# Tuning a nanobody against a Sphingopyxis PilZ domain-containing protein

Target, a PilZ domain-containing protein from Sphingopyxis (possibly one domain of it): MANACTTDTEELSPQARRAERATVRGRARYREAGFNPFDVELFDLSSTGFRMITFSRPQIGKQIWVNLPGLQPLEAVIRRADGNSFGCEFVYPLHPSVAAHMQSKLR

Starting nanobody: QLQLVESGGGLVQAGGSMRLSCAASGSYDGIIDGWHRQAPGKQRELVAAITRFFEYYDDSVKGRFTISRDNTKNTVYLQMNSLKVEDTAVYYCARLVAEGFSLKTYWGQGTQVTVSS

Computed backbone of the complex, before any changes:
Amino acid sequence: MANACTTDTEELSPQARRAERATVRGRARYREAGFNPFDVELFDLSSTGFRMITFSRPQIGKQIWVNLPGLQPLEAVIRRADGNSFGCEFVYPLHPSVAAHMQSKLR
Amino acid sequence: QLQLVESGGGLVQAGGSMRLSCAASGSYDGIIDGWHRQAPGKQRELVAAITRFFEYYDDSVKGRFTISRDNTKNTVYLQMNSLKVEDTAVYYCARLVAEGFSLKTYWGQGTQVTVSS
Repeated sequence: MANACTTDTEELSPQARRAERATVRGRARYREAGFNPFDVELFDLSSTGFRMITFSRPQIGKQIWVNLPGLQPLEAVIRRADGNSFGCEFVYPLHPSVAAHMQSKLR
Repeated sequence: QLQLVESGGGLVQAGGSMRLSCAASGSYDGIIDGWHRQAPGKQRELVAAITRFFEYYDDSVKGRFTISRDNTKNTVYLQMNSLKVEDTAVYYCARLVAEGFSLKTYWGQGTQVTVSS
């Protein structure tokens, strides 16, 4: 039976979304149309997004795909940049149990 | 408060070598440690960086400079070989750290490197 879990994930404040977020440290394959793929470093992950480190210069607003271990490529959009740290939002949020599993795997 | 202190700069002849050190206070975990430089009249630029998984070098220094980190001493190094007059600049170390849910970059005060012909 459906419940109100959508209100917990779609309307949460930035502070509440950060409470769901967990530190990770892992490599992921970055893909963008028209460019050769390359590895990036992930350093946090939640059901709605992740932050990554790269010394390439991806542009805010670009649609990208990231390959995480054991998952099909995940579609995301770059939303923020701070030096070489980039905040990205998944186009299709991960189920919370999938996010928790990946947080455990990318320790 | 994290403090970064550079040392090792000075005067060196072209073709020579120099090693810069960046000692960090406390035991903060760095996400990115980097060296930047600023020549007179120019903007500060990233020269080299090191993370858990990657090293980065600007094309102008690739093959000549090596960044490294000694976590037991909480110190980051920049080994600079085959120095050119164009490498003359103030060199700054920087460390990106997570403070709660925010990211913050700490900077050293800088050390002058002068390469004479």

The target site combines strand residues G26, R27, D39, V40, E41, F43, R51 and I53 with loop residues R25 and F55. The nanobody's CDR1 meets target F43, I53 and F55, its CDR2 stretches from target R25 across E41 to F55, and its CDR3 reaches target R18, F43 and R51.

Numbering runs sequentially along each chain and follows no antibody scheme. All structures here are computed, and every effect on binding is a prediction rather than a measurement. Each mutant is made from, and compared with, the working design, meaning the best so far.

## Mutant 1

Problem: What does L103→V do in the binder's CDR3?

Solution: The mutant is predicted to bind worse and is dropped. Leucine lies against target F43 and R51, whereas the shorter valine meets F43 and S85. The pose shifts too, and binder T51 loses its hydrogen bond to target E41, so the cost may extend beyond the substituted site.

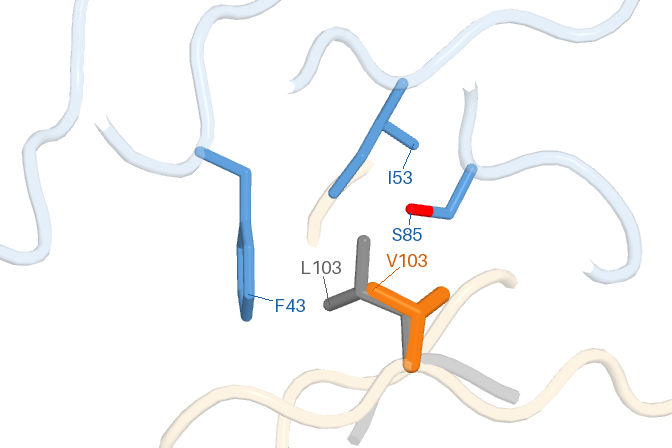
L103→V near target F43, I53 and S85, with the old binder laid onto the new pose, the old side chain gray, the new one orange and target residues blue. Dashes in these pictures mark polar contacts in a single prediction; only those that persist from model to model count as bonds in the text.

## Mutant 2

Problem: How does T51→Q + L96→I, spanning CDR2 and CDR3, fare?

Solution: The pair is predicted to be very damaging. Binder T51 hydrogen-bonds to target E41 and rests on F55, while binder L96 only grazes target S85. The mutant cannot be placed reliably. Glutamine may be too long for threonine's niche, but neither substitution can be blamed alone.

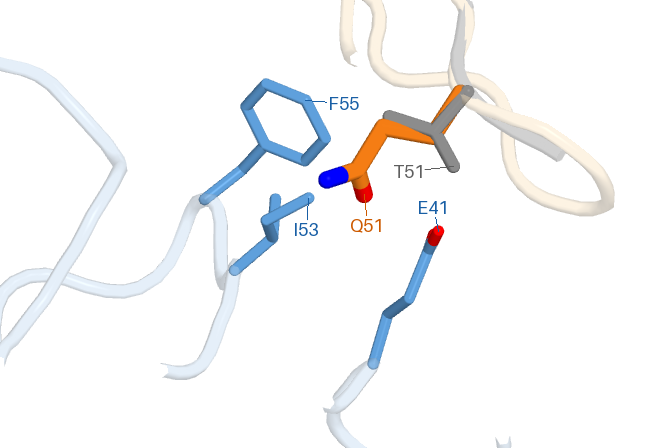
T51→Q, overlaid on the earlier pose, beside target E41, I53 and F55.

## Mutant 3

Problem: What follows from F53→H in CDR2?

Solution: The modelled interaction gets weaker. Binder F53 lies across target R25, G26, R27 and E41, and with histidine no dependable pose emerges. Arginine and glutamate carry hydrocarbon stretches below their charged tips, which may suit phenylalanine better than a smaller, more polar ring.

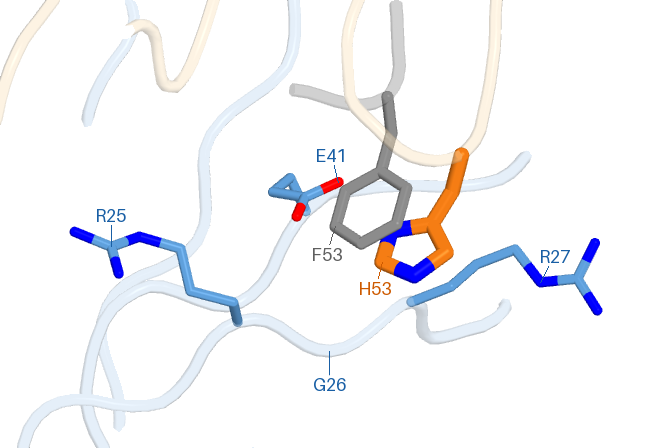
F53→H among target R25, G26, R27 and E41.

## Mutant 4

Problem: What is the effect of R52→K + F53→Y in CDR2?

Solution: This mutant is predicted to bind far worse. Binder R52 touches target R25 despite their shared positive charge, next to the patch under binder F53. Lysine keeps the charge and tyrosine the ring, yet the pose becomes uncertain, leaving no contacts to explain the loss.

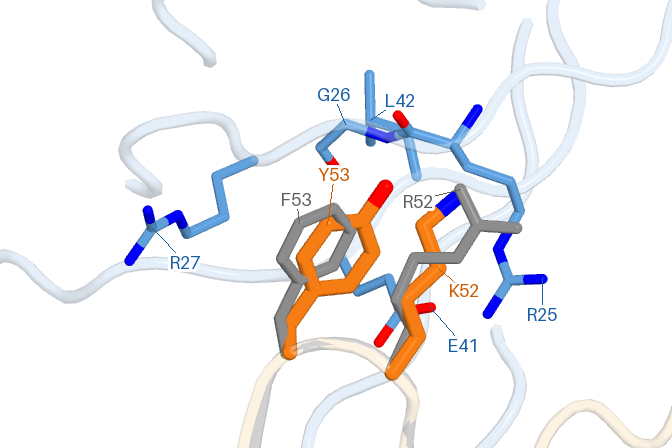
R52→K + F53→Y, overlaid on the earlier pose, near target R25, G26, R27 and E41.

## Mutant 5

Problem: How does the binder respond to T51→L in CDR2?

Solution: Leucine is predicted to be damaging. It contacts target E41, I53 and F55, but its side chain cannot hydrogen-bond to E41. New hydrogen bonds from binder R52 to target E41 and R107 apparently fail to compensate, suggesting that a small polar residue suits this position.

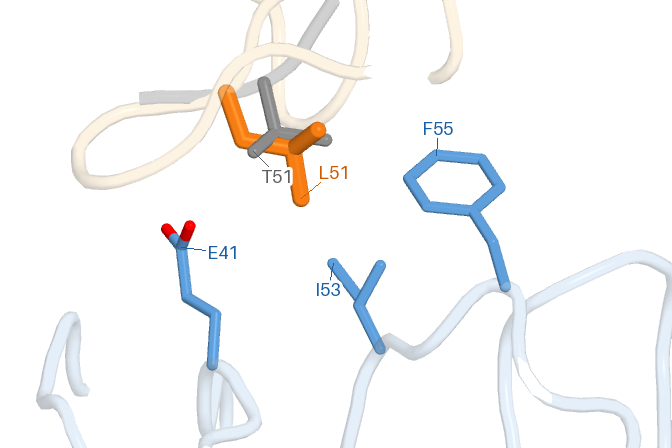
T51→L against target E41, I53 and F55.

## Mutant 6

Problem: What happens with F53→Q in CDR2?

Solution: The modelled interaction gets much weaker, and no trustworthy pose is found. Glutamine offers hydrogen bonding but lacks the flat ring that covers target R25 through R27 and E41. Together with the histidine result, this suggests a preference for a broad, largely nonpolar face.

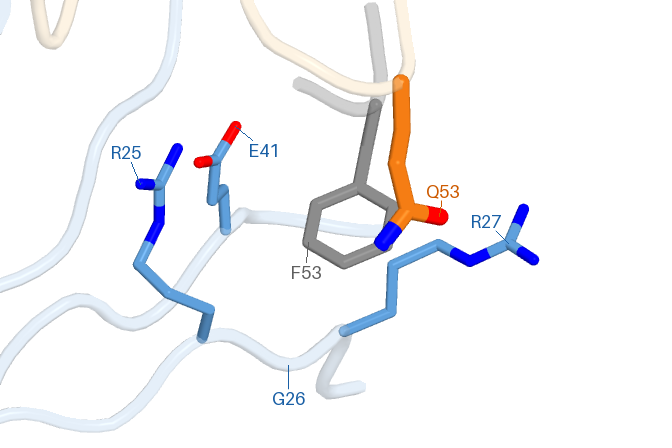
F53→Q, overlaid on the earlier pose, beside target R25, G26, R27 and E41.

## Mutant 7

Problem: How does T51→Y in CDR2 compare with the working design?

Solution: It is predicted to bind far worse, and its placement is unresolved. Tyrosine retains a hydroxyl but holds it at the end of a bulky ring, which probably cannot fit where threonine sits against target E41 and F55.

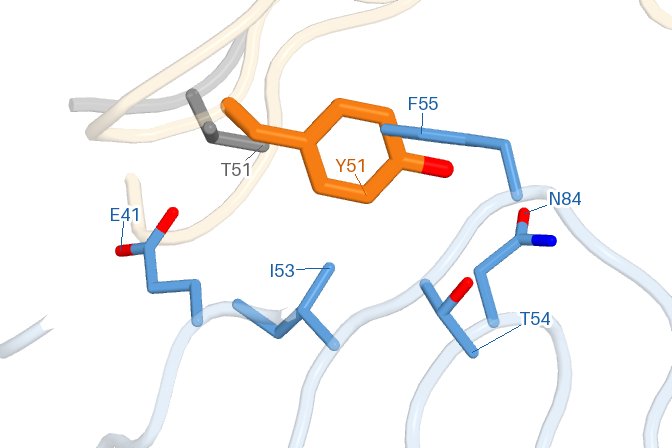
T51→Y, overlaid on the earlier pose, near target E41, I53, F55 and N84.

## Mutant 8

Problem: What does L103→W do in CDR3?

Solution: Tryptophan is predicted to be tolerated, with no clear gain, so leucine stays. The large ring preserves contact with target F43 and R51 and adds S85. Elsewhere, binder T51 gains target I53, while binder I32 and F101 lose target F55 and R18 respectively. These changes may cancel out.

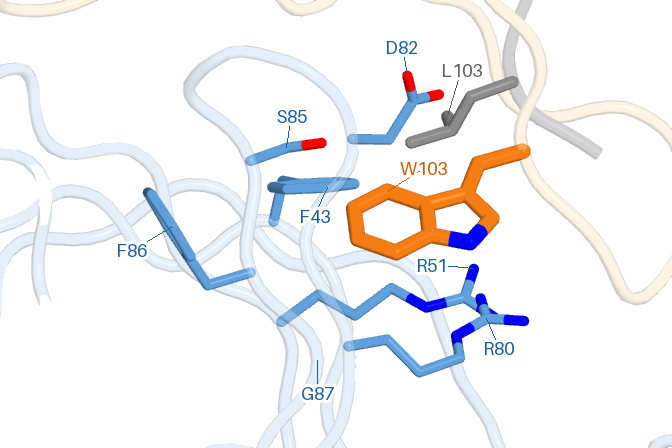
L103→W beside target F43, R51, D82 and S85.

## Mutant 9

Problem: What comes of I31→G + R52→Y, in CDR1 and CDR2?

Solution: The combination is predicted to be severely damaging, and yields no reliable pose. Glycine removes the side chain covering target F43 and I53, while tyrosine replaces the arginine beside target R25. Lost hydrophobic cover is a plausible cause, though the two effects cannot be separated.

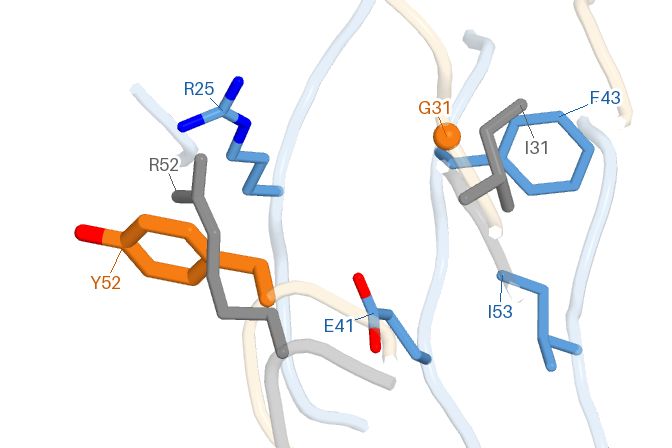
I31→G + R52→Y near target R25, E41, F43 and I53.

## Mutant 10

Problem: How does I32→A in CDR1 fare?

Solution: The mutant is predicted to bind better and becomes the working design. Isoleucine presses on target I53 and F55, whereas alanine merely brushes F55. Binder I31 now reaches target R25, binder F53 gains a backbone hydrogen bond to target R27, and binder F54 trades target R27 for F55. The smaller residue may let its neighbors settle more favorably, even though binder T51 loses its bond to target E41 and binder R52 stops resting on target R25.

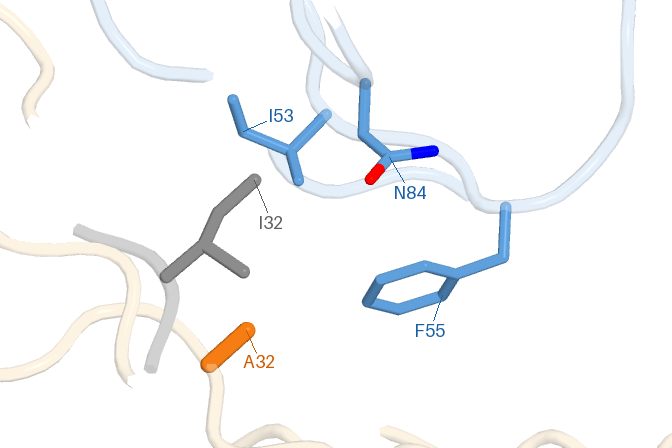
I32→A beside target I53, F55 and N84.

## Mutant 11

Problem: With binder A32 in place, what does F53→Y + L103→V do?

Solution: The modelled interaction stays about as strong, and neither substitution is kept. Tyrosine hydrogen-bonds to the backbone of target G26 but gives up R25 and the backbone bond to R27. Valine touches target F43, which is all that leucine now contacts, perhaps explaining why it seems less costly than before.

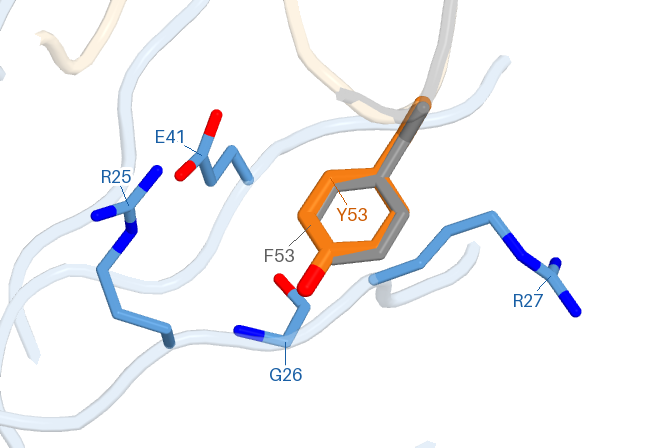
F53→Y among target R25, G26, R27 and E41.

## Mutant 12

Problem: What is the effect of Y56→A in CDR2?

Solution: Alanine is predicted to be very damaging. Binder Y56 leans on target F55, and without its ring the nanobody has no well-defined placement. This aromatic contact probably anchors one side of the interface.

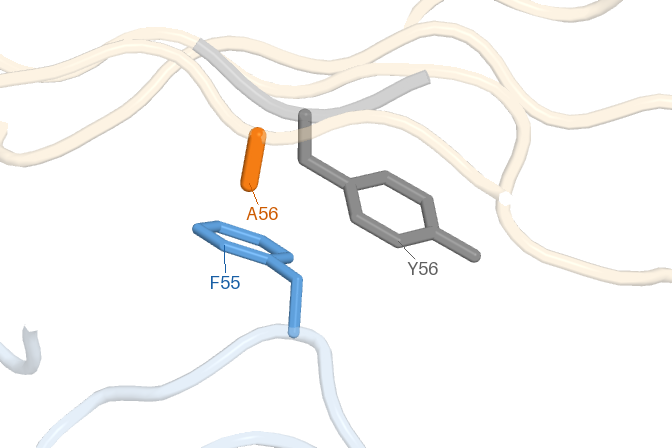
Y56→A next to target F55.

## Mutant 13

Problem: What happens with F101→D in CDR3?

Solution: The modelled interaction gets far weaker. In the working design, binder F101 now nestles against target R21, A22, T23 and D44. Aspartate retains only the backbone hydrogen bond to target R51. Nearby arginines might seem to invite an acid, but it sacrifices the ring's packing and may be repelled by target D44.

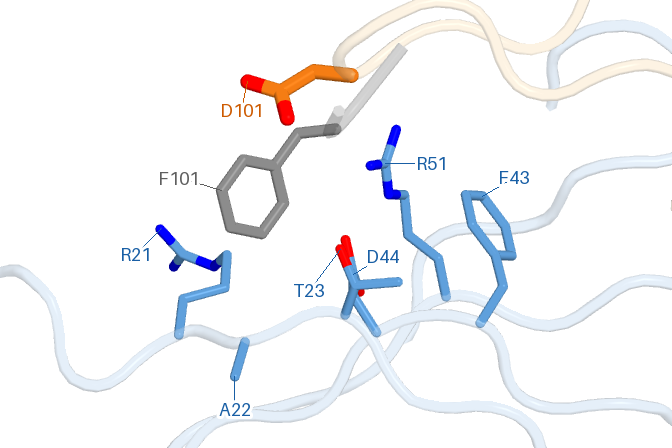
F101→D near target R21, A22, T23, D44 and R51.

## Mutant 14

Problem: How does the binder respond to L103→F in CDR3?

Solution: It is predicted to bind much worse. Leucine's contact with target F43 gives way to an uncertain pose. Size alone is a poor explanation, since tryptophan is tolerated in the starting design, and the contacts leave the cause open.

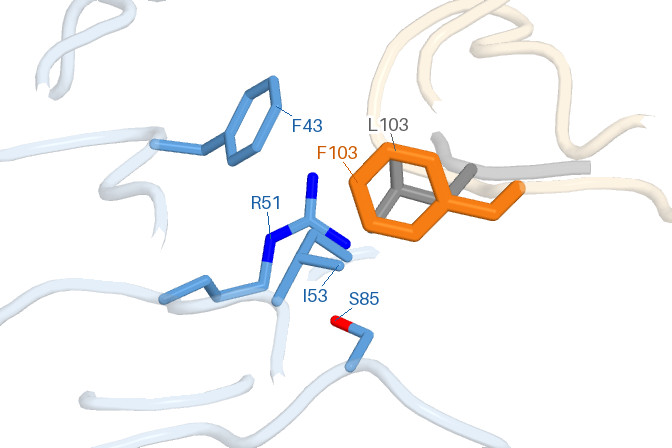
L103→F beside target F43, R51, I53 and S85.

## Mutant 15

Problem: What follows from I31→L + A98→L, in CDR1 and CDR3?

Solution: The pair is predicted to be advantageous, and both enter the working design. Binder L31 keeps isoleucine's contacts with target R25, F43 and I53, while binder L98 holds target F43 and extends to T23. Binder T51 recovers its hydrogen bond to target E41, and binder R52 again touches target R25. Fuller nonpolar cover around target F43 may be the reason, but neither substitution earns the credit alone.

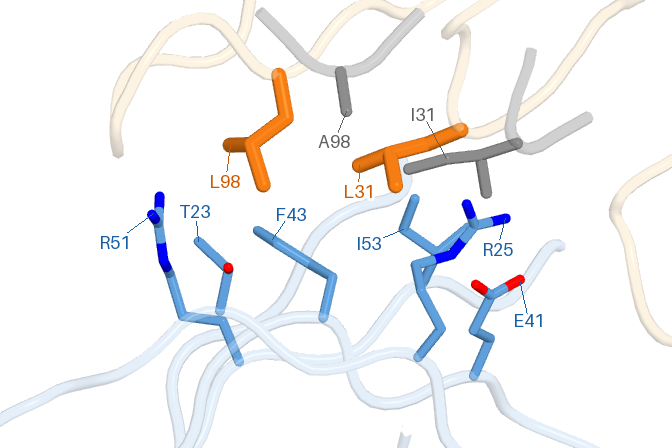
I31→L + A98→L around target T23, R25, F43 and I53.

## Mutant 16

Problem: What does F53→Y in CDR2 do by itself?

Solution: It is predicted to be tolerated without benefit, so phenylalanine remains. Tyrosine preserves the existing contacts and adds a hydrogen bond to the backbone of target R25. The ring seems to matter most, and the new bond may only repay the cost of removing water from the hydroxyl.

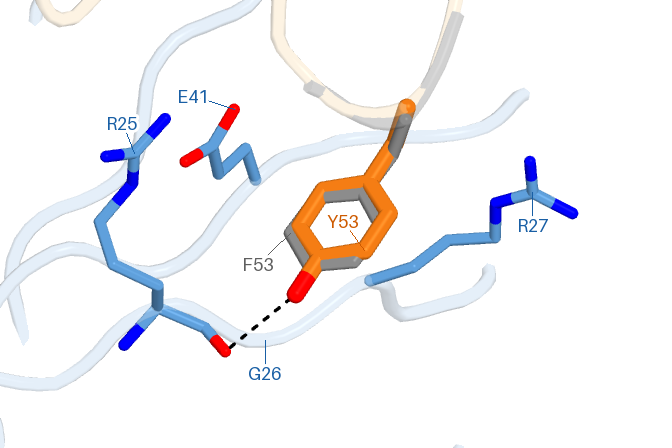
F53→Y against target R25, G26, R27 and E41.

## Mutant 17

Problem: How does F54→L in CDR2 fare?

Solution: The modelled interaction gets much stronger, and L54 joins the working design. Leucine keeps phenylalanine's contacts with target D39, V40 and F55 and adds E41 and I53. Binder T51 gains target I53 as binder L96 loses it, and binder F53 forms a backbone hydrogen bond to target E41. The smaller, branched side chain probably lets CDR2 sit closer to the target's strands.

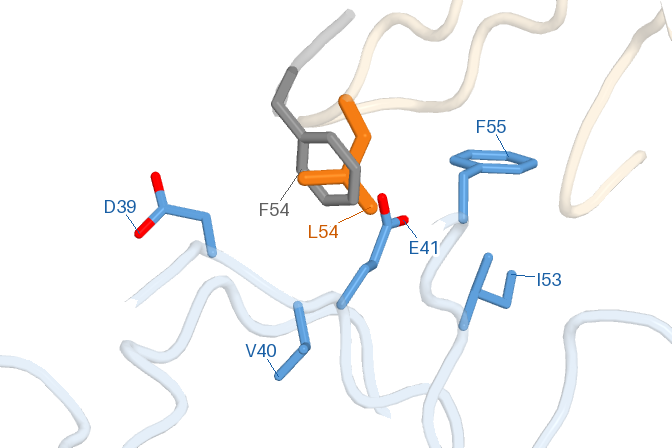
F54→L among target D39, V40, E41, I53 and F55.

## Mutant 18

Problem: What comes of L31→Y + F53→T, in CDR1 and CDR2?

Solution: This mutant is predicted to bind far worse and is set aside. Binder Y31 loses target I53 and a backbone hydrogen bond to R25. Binder T53 adds a hydrogen bond to target E41 but loses R25, G26 and the backbone bond to R27. Binder L54 also parts from target I53 and F55. Lost packing likely outweighs the polar gain, though each substitution's share is unknown.

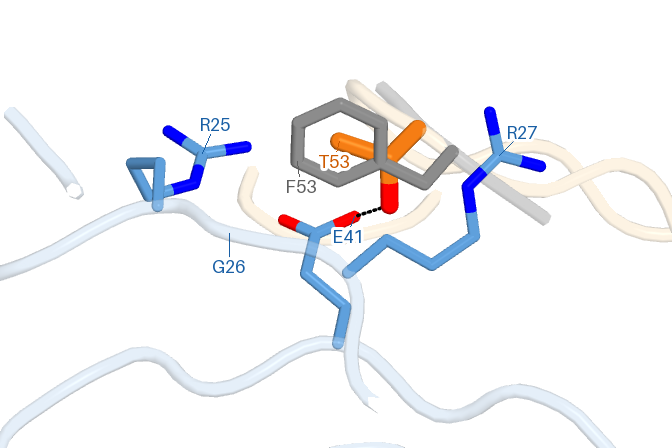
F53→T beside target R25, G26, R27 and E41.

## The resulting design

The best design overall is mutant 17, which carries I31→L + I32→A + F54→L + A98→L. It is predicted to bind far better than the starting nanobody, and its interface is modelled with confidence.

Final sequence: QLQLVESGGGLVQAGGSMRLSCAASGSYDGLADGWHRQAPGKQRELVAAITRFLEYYDDSVKGRFTISRDNTKNTVYLQMNSLKVEDTAVYYCARLVLEGFSLKTYWGQGTQVTVSS

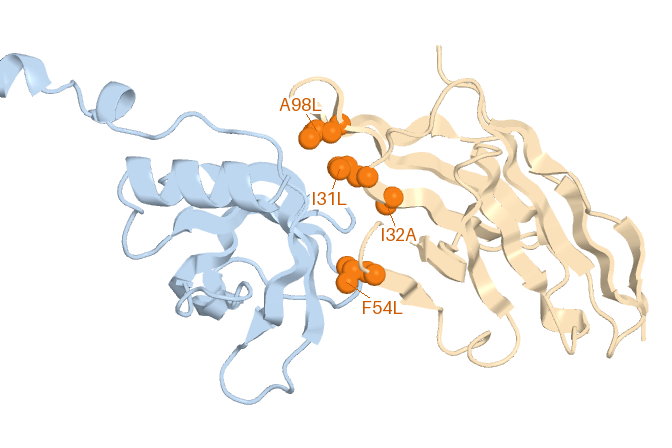
The whole final complex, with the target pale blue, the binder pale orange and side chains that differ from the start as orange spheres.

## What this target wants

In the binder's CDR2, the predictions favor a small, hydrogen-bonding threonine at 51 facing target E41, phenylalanine or tyrosine at 53 over target R25 through R27, and leucine at 54 along target D39 through E41. Target F55 is best kept surrounded, by the ring of binder Y56 together with binder L46, A49, T51 and L54.

In CDR1 and CDR3, they favor a small alanine at 32, leucines at 31, 98 and 103 around target F43, and phenylalanine at 101 against the target loop from R21 to T23.

They disfavor larger residues at binder 51, histidine or glutamine at 53, alanine at 56, aspartate at 101 and phenylalanine at 103. Binder R52 is safest retained despite the like charge nearby, although its replacements appear only in pairs. Overall, the predictions favor side chains sized to pack closely, and give little reason to trade that packing for extra polar contacts.